An acid-rich site with an arginine in its midst: notes on a nanobody interface

The most distinctive residue of this site is an arginine, set on a target loop among many acidic neighbors. The target is a putative bifunctional phosphatase/peptidyl-prolyl cis-trans isomerase from Eubacteriales, and the binder is a nanobody. The structures here are computed, and so is every effect on binding, which comes from a structure prediction model's scoring of the interface; nothing is measured.

Target sequence: MKRKALFFDIDGTLLVDASKELPKSAAAAITEARRAGHLIFINSGRTRCLMKDVEGKVPVDGYLCGCGTYIEAEGKALLHRKISAKRRMELQRAILACRLDGILEGPKVCTVQVGVSHMEEIEHVKNVVYKNQGLASADWNTEEVDFDKFCVLADENSDAESFLKILAPDMTAIDRGHGLYECVPTGYDKATAMEVILKHYGVAREDSYAFGDSMNDLAMIRYAGNSIIMEKHAKGLEPYATFITKDVEDDGIAWAFEKLHII
Starting nanobody: QVKLQQSGGGLVQPGGSLRLSCAASESVPNILVVGWYRQAPGNQRELVATIRTSDRTKYADSVKGRFTISRDNAKNTVYLQMNNLEPGDTAVYYCNLAVLYIAGAQFEYWGQGTQVTVSS

In silico complex, binder last:
């Protein structure tokens, strides 16, 4: 049997969200696929430290983190795109100077600006969404923070236009809507992460399988040789999908593995 | 999982008023924005109004001054008060809840839709 490489987004694909357990059918299917010699990877916008709440839930061969900025296979880092210390300090100061706020997402910890944010949405994210992640805080004007990517929110008092100019050319801002920007090093996405893994293991693109549900999966879904989307999915993914499976809660992963003869 | 239940639509004469409601099945503390959208037959779904956690609102030009979005956090409910209705407001109205999650992830929840018909 030809070796396959399977790449999964987390929320809405493997799990309803990180607070939920992996469906037993998906766990069994993934375990069987690994025993057959296939490779299983998580491919996420989350940085490595944010994988703690999914570690142990999914038996994987590696983690593709931070939209392709960090790639780990069999416990070894294959790629880690570092932003220079000088550039990180520039970005930290630019966020504050342009009156944005957000979260700096690092390999070991995520960091927030000291004090209470002027944006209620950021306080809710800090106190609810990241409650169990162990946030650090730092003065972004003076303290170097180690991060691979970041997310920032703009409001009517923000100078987002100036900030976006400061990002170019080495950083790309992904407009997530409603003033939210996901900022990653230019040239990195979920598809470039797949390329690194496929090259490393000698697996052809046509033997790659990508599973996703939302527009942040678009690069991965377009690139893969076999593109699987969940029953509830962003409509824009449909032109590139080769298979539509059932939702997470309807055993969609196991059903897809059976129908596609992965096991 | 959050479920959005809509109510309050119906048939109304031009110049009349309706109030749409959108109730969440549970409290959602990580809301980024709540919105009302509408879709007339043969048209794309369009934004009508949004309200943020900060209570900042935005409106489509076509409804400014006539529609008001508001919320009641104790009831996990968002409202759209529609005044001075016109035949052009006839559409199915959908509420949308966008929540912010880890690493910039957003989840969207949609209500089932509420028909609003303004007789011509």
């Amino acid at each position: 049997m030809k070796r396959k490489a399977l790449f999964f987004d987390i929320d809405g694909t493997l799990l309803v969200d990180a607070s939920k357990e992996l469906p037993k059918s998906a766990a069994a299917a993934i375990t069987e696929a690994r025993r057959a010699g296939h490779l299983i990877f998580i491919n996420s916008g989350r940085t490595r430290c944010l994988m703690k709440d999914v570690e142990g839930k999914v038996p994987v061969d590696g983690y593709l983190c931070g939209c392709g900025t960090y790639i780990e296979a069999e416990g070894k880092a294959l790629l880690h795109r570092k932003i220079s210390a000088k550039r990180r300090m520039e970005l930290q100061r630019a966020i504050l100077a342009c009156r944005l706020d957000g979260i700096l997402e690092g390999p070991k910890v995520c960091t927030v600006q000291v004090g209470v944010s002027h944006m209620e949405e950021i306080e809710h994210v800090k106190n609810v969404v990241y409650k169990n992640q162990g946030l650090a805080s730092a003065d972004w004007n003076t303290e170097e923070v180690d991060f691979d990517k970041f997310c920032v929110l703009a409001d009517e008092n923000s100078d987002a236009e100036s900030f976006l100019k400061i990002l170019a050319p080495d950083m790309t801002a992904i407009d997530r809507g409603h003033g939210l920007y996901e900022c990653v090093p230019t040239g990195y996405d979920k598809a470039t992460a797949m390329e690194v893994i496929l090259k490393h293991y000698g697996v052809a693109r046509e033997d790659s399988y990508a599973f996703g549900d939302s527009m942040n999966d678009l690069a991965m879904i377009r690139y893969a040789g076999n593109s699987i989307i969940m029953e509830k999915h962003a409509k824009g993914l449909e032109p590139y999908a080769t298979f539509i499976t059932k939702d997470v809660e309807d055993d969609g992963i196991a059903w897809a593995f059976e129908k596609l003869h992965i096991i | 999982q959050v479920k959005l239940q809509q109510s309050g639509g119906g048939l109304v004469q031009p110049g009349g008023s309706l109030r749409l409601s959108c109730a969440a099945s549970e409290s959602v503390p990580n809301i980024l924005v709540v919105g009302w959208y509408r879709q007339a037959p043969g048209n794309q779904r369009e934004l009508v109004a949004t309200i943020r956690t900060s209570d900042r609102t935005k409106y489509a030009d076509s409804v400014k001054g006539r529609f008001t979005i508001s919320r009641d956090n104790a009831k996990n409910t968002v409202y759209l008060q529609m005044n001075n209705l016109e035949p052009g407001d006839t559409a199915v109205y959908y509420c949308n809840l966008a929540v912010l999650y880890i690493a910039g992830a957003q989840f969207e929840y949609w209500g089932q839709g509420t028909q609003v018909t303004v007789s011509s």

Numbering is sequential along each chain. The arginine is the target's Arg46. Around it lie the acids Asp9, Asp11, Asp53 and Glu105, and a nonpolar patch of Leu50, Val129 and Tyr130. Further along are Glu120, Glu121, Glu156 and His178. The nanobody's CDR3 covers the first group, while CDR1 and CDR2 sit over the second. In each round below, edited positions are the binder's and the residues they touch are the target's, unless stated otherwise. Each round starts from the current lead, which at first is the starting nanobody.

Round 1 brings R52V in CDR2 and A103Y in CDR3. Arg52 packs on His178 and its side chain hydrogen-bonds to that residue's backbone; Ala103 packs on Arg46, and its backbone hydrogen-bonds to Tyr130. The pair is expected to weaken binding by a large margin, so the current lead stays. The model finds no reliable placement for either new side chain. Tyrosine is far bulkier than alanine and may not fit beside Arg46, though R52V could be as much to blame.

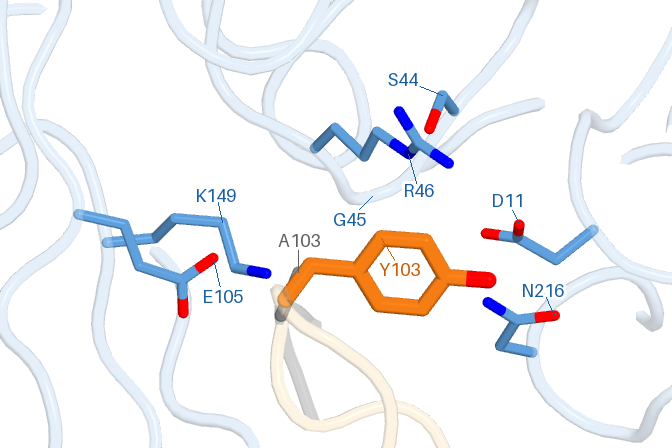
Close-up of A103Y with Arg46, Glu105 and Lys149 among the target residues drawn; the old side chain is gray, the new one orange and the target's residues blue. Each close-up shows one of several predicted models, with close polar atoms joined by dashes; only those that persist from model to model count as bonds in the text.

Round 2 brings G104D and F107S, both in CDR3. Gly104 offers a backbone hydrogen bond to Arg176, and Phe107 packs on Asp11. After G104D and F107S, the binder is predicted to bind more loosely, and the lead is kept. The binder shifts on the target. Asp104 gains a salt bridge with Lys190 and hydrogen bonds around Ser44 and Gly45, but it also sits near Asp9, while Ser107 holds nothing steadily. The loss of the aromatic ring at 107 may outweigh those new bonds.

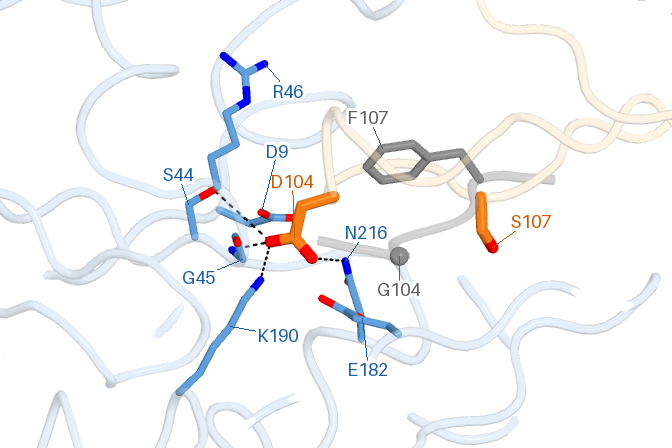
Close-up of G104D and F107S, with the old binder laid onto the new pose and Asp9, Gly45, Arg46 and Lys190 among the target residues drawn.

Round 3 brings V33K in CDR1 and R52L in CDR2. Both old residues meet His178: Val33 packs on it, and Arg52 packs and hydrogen-bonds to its backbone. Here's what V33K with R52L is predicted to do to this binder: it lowers affinity. The lead stays. Lys33 takes over a hydrogen bond to the His178 backbone, while Leu52 now packs on Glu121. A nonpolar leucine is probably a poor partner for that acid, where an arginine could offer opposite charge.

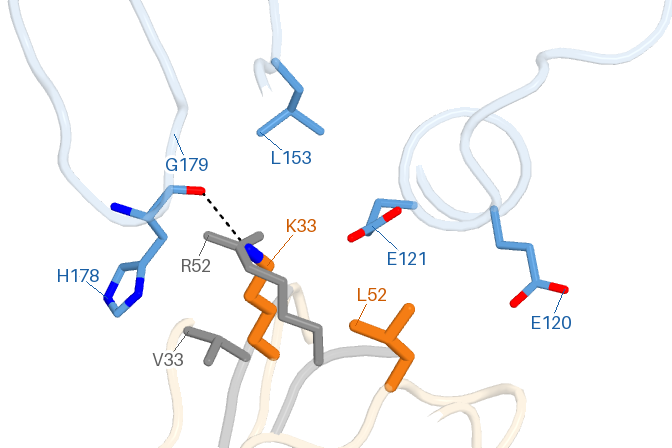
Close-up of R52L and V33K with the target's Glu120, Glu121, Leu153 and His178 among the residues drawn.

Round 4 brings L32K in CDR1 and L100I in CDR3. Leu32 packs on Glu121, Leu153 and His178; Leu100 packs on Val125 and Leu180. The two edits together are expected to weaken binding severely, and the lead is unchanged. Neither new residue settles into a trustworthy position. Lysine's charge is likely unwelcome where leucine met Leu153, but the round can't separate it from the subtler L100I.

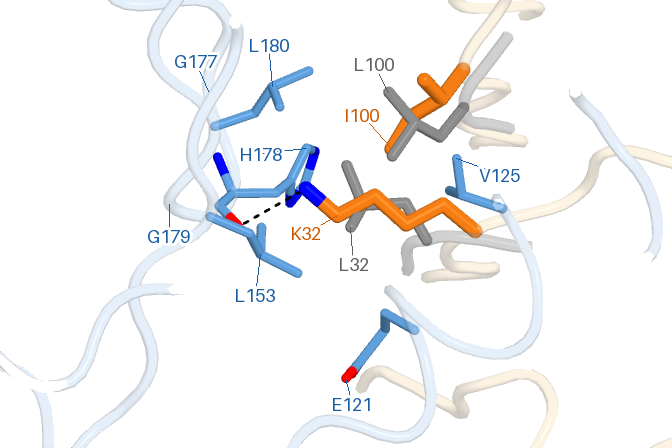
Close-up of L32K and L100I with the target's Glu121, Val125, Leu153, His178 and Leu180 among the residues drawn.

Round 5 brings L32F, V33A, A103S and Q106L. The old Leu32, Val33 and Ala103 make the contacts already described; Gln106 packs on Leu180, and its side chain hydrogen-bonds to the backbone of Arg176. After these four edits, the binder is predicted to bind about as before, so they are not carried forward. Phe32 keeps Leu153 and His178, Ala33 keeps His178, Ser103 adds a hydrogen bond to Glu105, and Leu106 packs on Arg176 and Leu180. Elsewhere, the binder's Thr53 lets go of Glu120 and Glu121. Gains and losses seem to balance.

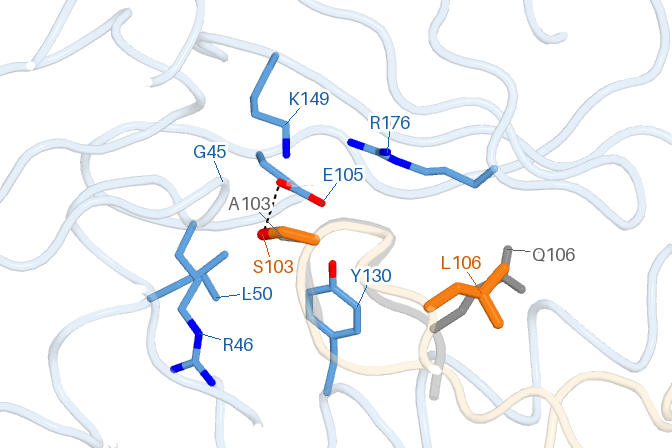
Close-up of A103S and Q106L with the target's Arg46, Glu105, Tyr130 and Arg176 among the residues drawn.

Round 6 brings S54A, Y101A, A103R and Q106S. Ser54 only grazes Glu120 and Glu121, and Tyr101 packs on Asp11 and Val129; Ala103 and Gln106 are as in the starting design. Here's what the set is predicted to do to this binder: it lowers affinity. The lead holds. The pose shifts, Ala101 loses its steady contacts, and Ala54 and Ser106 make only faint ones. Arg103 reaches Tyr130 and Gln133, but it also brings a second positive charge close to Arg46, which may be part of the cost.

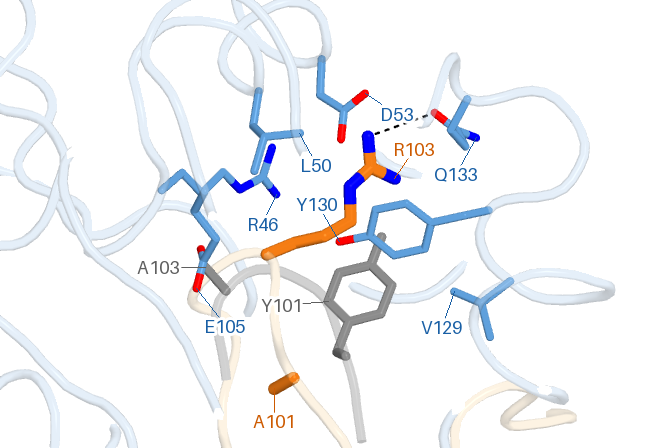
Close-up of A103R and Y101A with the target's Arg46, Glu105, Val129, Tyr130 and Gln133 among the residues drawn.

Round 7 brings R52E and S54D, both in CDR2. Arg52 holds His178, and Ser54 lies lightly against Glu120 and Glu121. The pair is expected to weaken binding by a wide margin, and the lead remains. The model cannot place the new side chains with confidence. Two added acids near Glu120 and Glu121 probably meet like-charge repulsion.

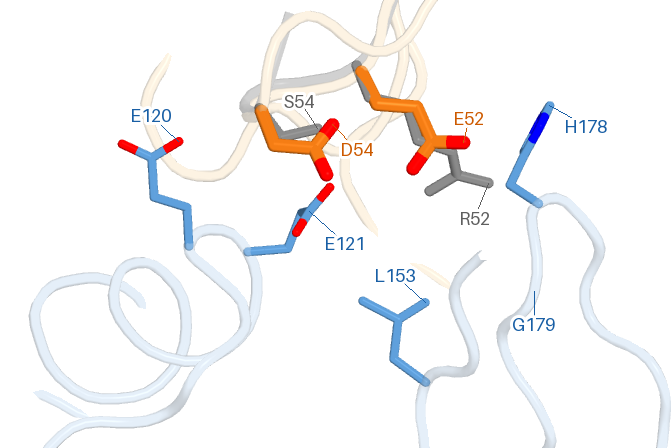
Close-up of R52E and S54D, with the variant laid onto the earlier design's pose and the target's Glu120, Glu121 and His178 among the residues drawn.

Round 8 brings L32V, Y101H, I102T and G104E. Of these, Ile102 has the widest reach, packing on Arg46, Leu50, Val129, Tyr130 and Gln133; the other three old residues are as described above. After the four edits, the binder is predicted to bind far more loosely, so the lead is retained. The pose shifts. Val32 keeps only Glu121, His101 makes slight contact, and Thr102 reaches just Leu50 and Glu105. Glu104 hydrogen-bonds to the Gly45 backbone but crowds Asp9, where matching negative charges likely hurt.

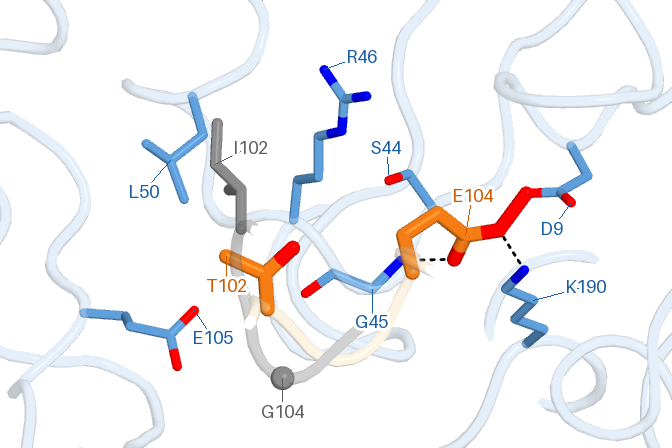
Close-up of I102T and G104E with the target's Asp9, Gly45, Arg46, Leu50 and Glu105 among the residues drawn.

Round 9 brings R56T, Y101A, I102Q and G104E. Arg56 forms a salt bridge with Glu156; Tyr101, Ile102 and Gly104 again have their starting contacts. Here's what this set is predicted to do to the binder: it lowers affinity sharply. The lead stays put. Thr56 and Ala101 retain only traces of contact, and Gln102 packs on Arg46 alone. Glu104 now bonds to the Arg46 backbone yet sits near Glu105, another probable clash of like charges.

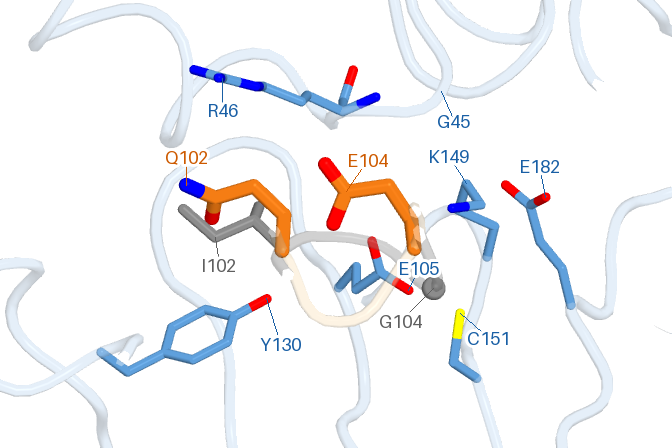
Close-up of I102Q and G104E with the target's Gly45, Arg46, Glu105 and Tyr130 among the residues drawn.

Round 10 brings I102Q and A103S. Ile102 spans Arg46, Leu50, Val129, Tyr130 and Gln133, and Ala103 packs on Arg46 with a backbone hydrogen bond to Tyr130. The pair is expected to improve binding, and it becomes the current lead. Gln102 hydrogen-bonds to Arg46 and to the Val129 backbone, giving up Leu50 and Gln133. Ser103 bonds to Glu105 and the Gly45 backbone. The added polar bonds plausibly help, but neither edit can claim the credit alone.

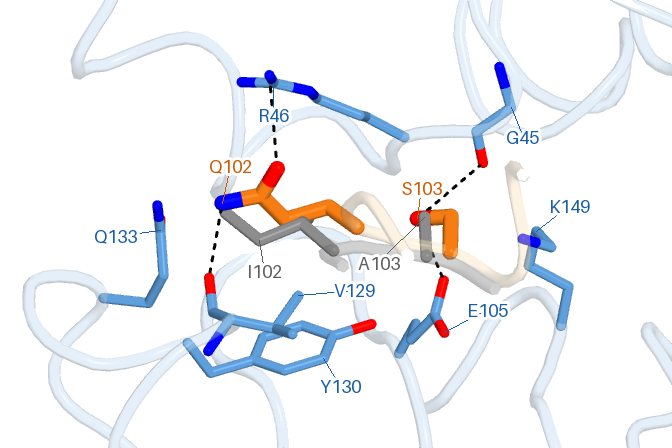
Close-up of A103S and I102Q with the target's Gly45, Arg46, Glu105, Val129 and Tyr130 among the residues drawn.

Round 11 brings T53S, L100R, Y101L and S103R. In the new lead, Thr53 packs on His124, Leu100 packs on Val129, Tyr101 packs on Asp11 and Asp17 and hydrogen-bonds to Asp17, and Ser103 bonds to Glu105, Tyr130 and Gly45. After these edits, the binder is predicted to bind far more loosely, and the round 10 design stays in the lead. None of the new residues has a dependable placement. Arginine at 100 probably puts a charge where Val129 favors a nonpolar partner.

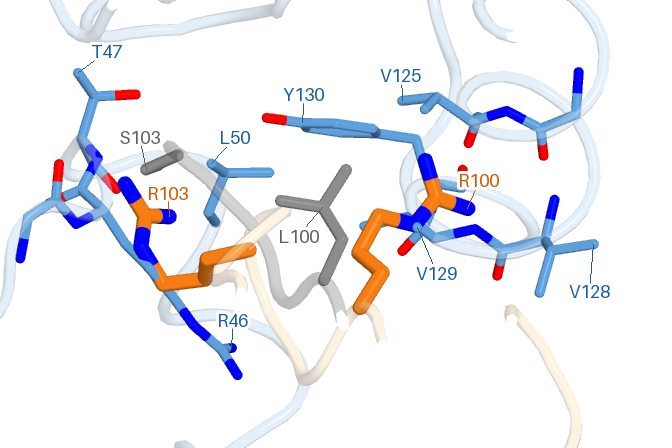
Close-up of S103R and L100R, with the variant laid onto the earlier design's pose and the target's Arg46, Leu50, Val125 and Val129 among the residues drawn.

Round 12 brings R56F and Q106K. In the lead, Arg56 forms salt bridges with both Glu121 and Glu156; Gln106 packs on Arg176 and Leu180 and bonds to the Arg176 backbone. Here's what the pair is predicted to do to this binder: it lowers affinity. The lead does not change. Phe56 still packs on Glu156, and Lys106 keeps the bond to the Arg176 backbone but loses its packing. An uncharged phenylalanine cannot replace the salt bridges, which is a likely part of the loss.

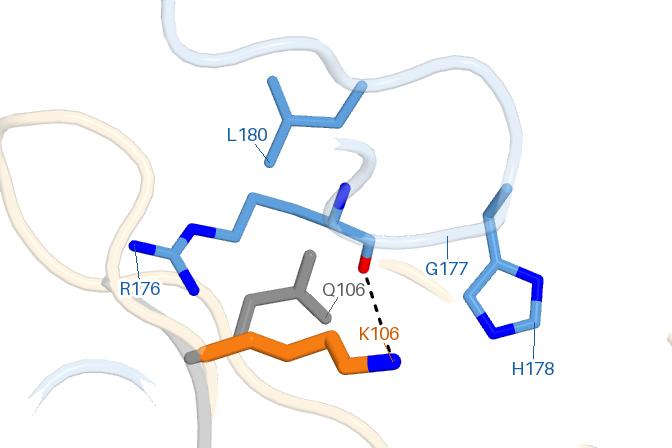
Close-up of Q106K with the target's Arg176, Gly177, His178 and Leu180 drawn.

Round 13 brings Q102L, G104A, Q106L and F107Y. Gln102 holds Arg46, Val129 and Tyr130, Gly104 has only light contacts, Gln106 holds Arg176 and Leu180, and Phe107 packs on Lys232 and His233. The set is expected to improve binding, and it takes over as the current lead. Leu102 packs on Arg46, Leu50, Val129, Tyr130 and Gln133, Ala104 on Cys151, Leu180 and Glu182, and Leu106 on Arg176 and Leu180. Tyr107 hydrogen-bonds to Asp9 and to the Asp11 backbone. Broader nonpolar packing is a plausible reason, but the four edits are not separated.

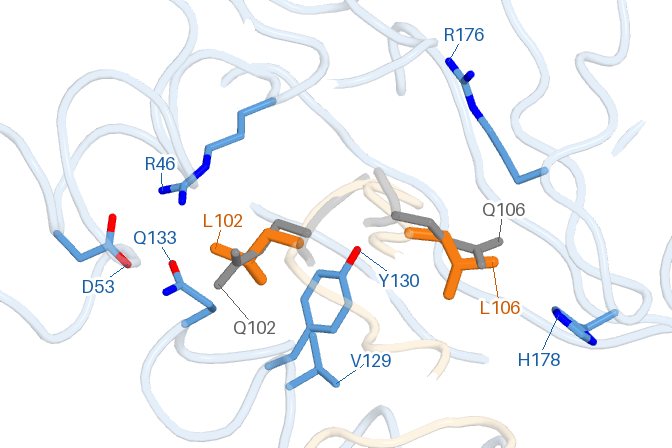
Close-up of Q102L and Q106L with the target's Arg46, Val129, Tyr130, Gln133 and Arg176 among the residues drawn.

Round 14 brings I31L, S54K, L102K and A104L. Ile31 and Ser54 make slight contacts, with His124 and with Glu120 and Glu121 respectively; Leu102 and Ala104 pack as just described. After the four edits, the binder is predicted to bind more loosely, so the round 13 design remains the lead. Leu31 changes little, Lys54 packs on Glu120, and Lys102 gains a salt bridge with Asp53 but drops Arg46, Val129 and Gln133. Leu104 reaches Val125 as the binder's own Leu100 loses it, so the larger side chain may be displacing its neighbor.

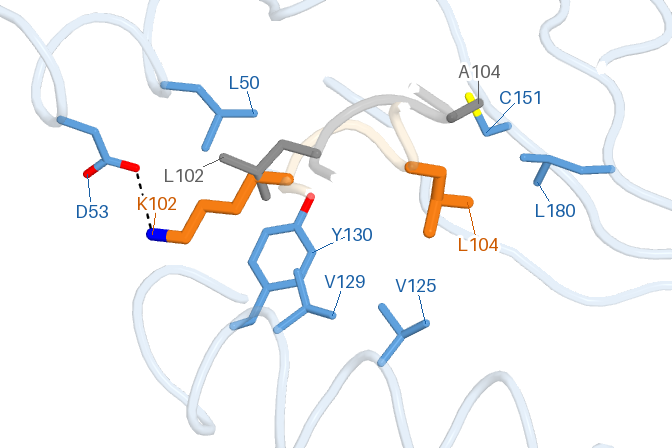
Close-up of L102K and A104L with the target's Leu50, Asp53, Val125, Val129 and Leu180 among the residues drawn.

Round 15 brings N30F in CDR1 and S103D in CDR3. Asn30 lightly meets His124, Val128 and Val129; Ser103 packs on Arg46 and bonds to Glu105 and Tyr130. Here's what the pair is predicted to do to this binder: it lowers affinity. The lead is kept. Phe30 packs on His124, Val125 and Val129, and Asp103 bonds to the backbones of Gly45 and Arg46 but loses Glu105 and Tyr130. A negative charge there is probably repelled by Glu105.

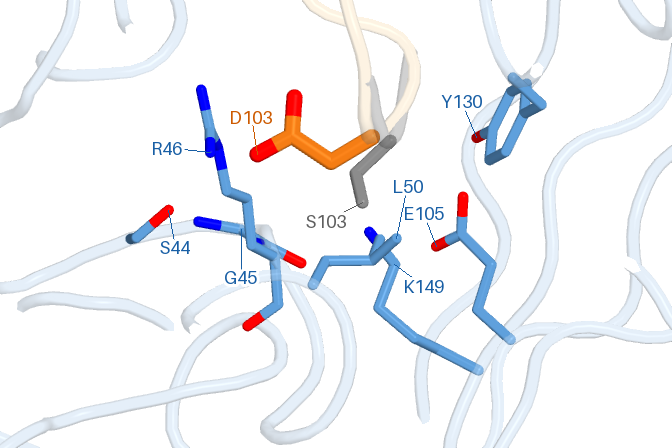
Close-up of S103D with the target's Gly45, Arg46, Glu105 and Tyr130 among the residues drawn.

The best design overall is the one from round 13, predicted to bind far better than the starting nanobody. It differs from the start by I102L, A103S, G104A, Q106L and F107Y.

Best design: QVKLQQSGGGLVQPGGSLRLSCAASESVPNILVVGWYRQAPGNQRELVATIRTSDRTKYADSVKGRFTISRDNAKNTVYLQMNNLEPGDTAVYYCNLAVLYLSAALYEYWGQGTQVTVSS

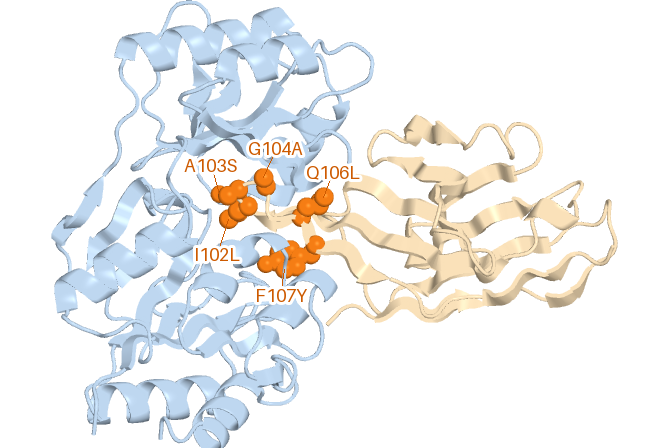
The whole final complex, with the target pale blue, the binder pale orange and the side chains that differ from the start shown as orange spheres.

What this target wants, as far as the predictions favor anything, is a snug CDR3 with arginines beside it in CDR2. Since every round combines edits, these are leanings for each position, not isolated effects. Position 102 favors a nonpolar side chain that spans Arg46, Leu50 and Val129: leucine is in the best design, glutamine has a mixed record, and threonine and lysine appear only in weaker sets. Position 103 favors small serine, which can bond to Glu105; tyrosine, arginine and aspartate all coincide with predicted losses. Position 104 favors glycine or alanine, while acids there come near Asp9 or Glu105, and leucine may be too large. Position 106 accepts glutamine or leucine against Arg176 and Leu180, but serine and lysine fare poorly in the predictions. Position 107 favors an aromatic, with tyrosine able to bond to Asp9.

Around these, the predictions favor keeping Leu100 against the valines and Tyr101 near Asp11, since every set that replaces either one is predicted to lose. In CDR2, Arg52 and Arg56 suit Glu121, Glu156 and the His178 backbone, and no replacement tried there is predicted to do better. In CDR1, position 32 tolerates leucine or phenylalanine, whereas lysine and valine occur only in sets predicted to be much weaker. The clearest thing to avoid is added negative charge close to the target's many acids.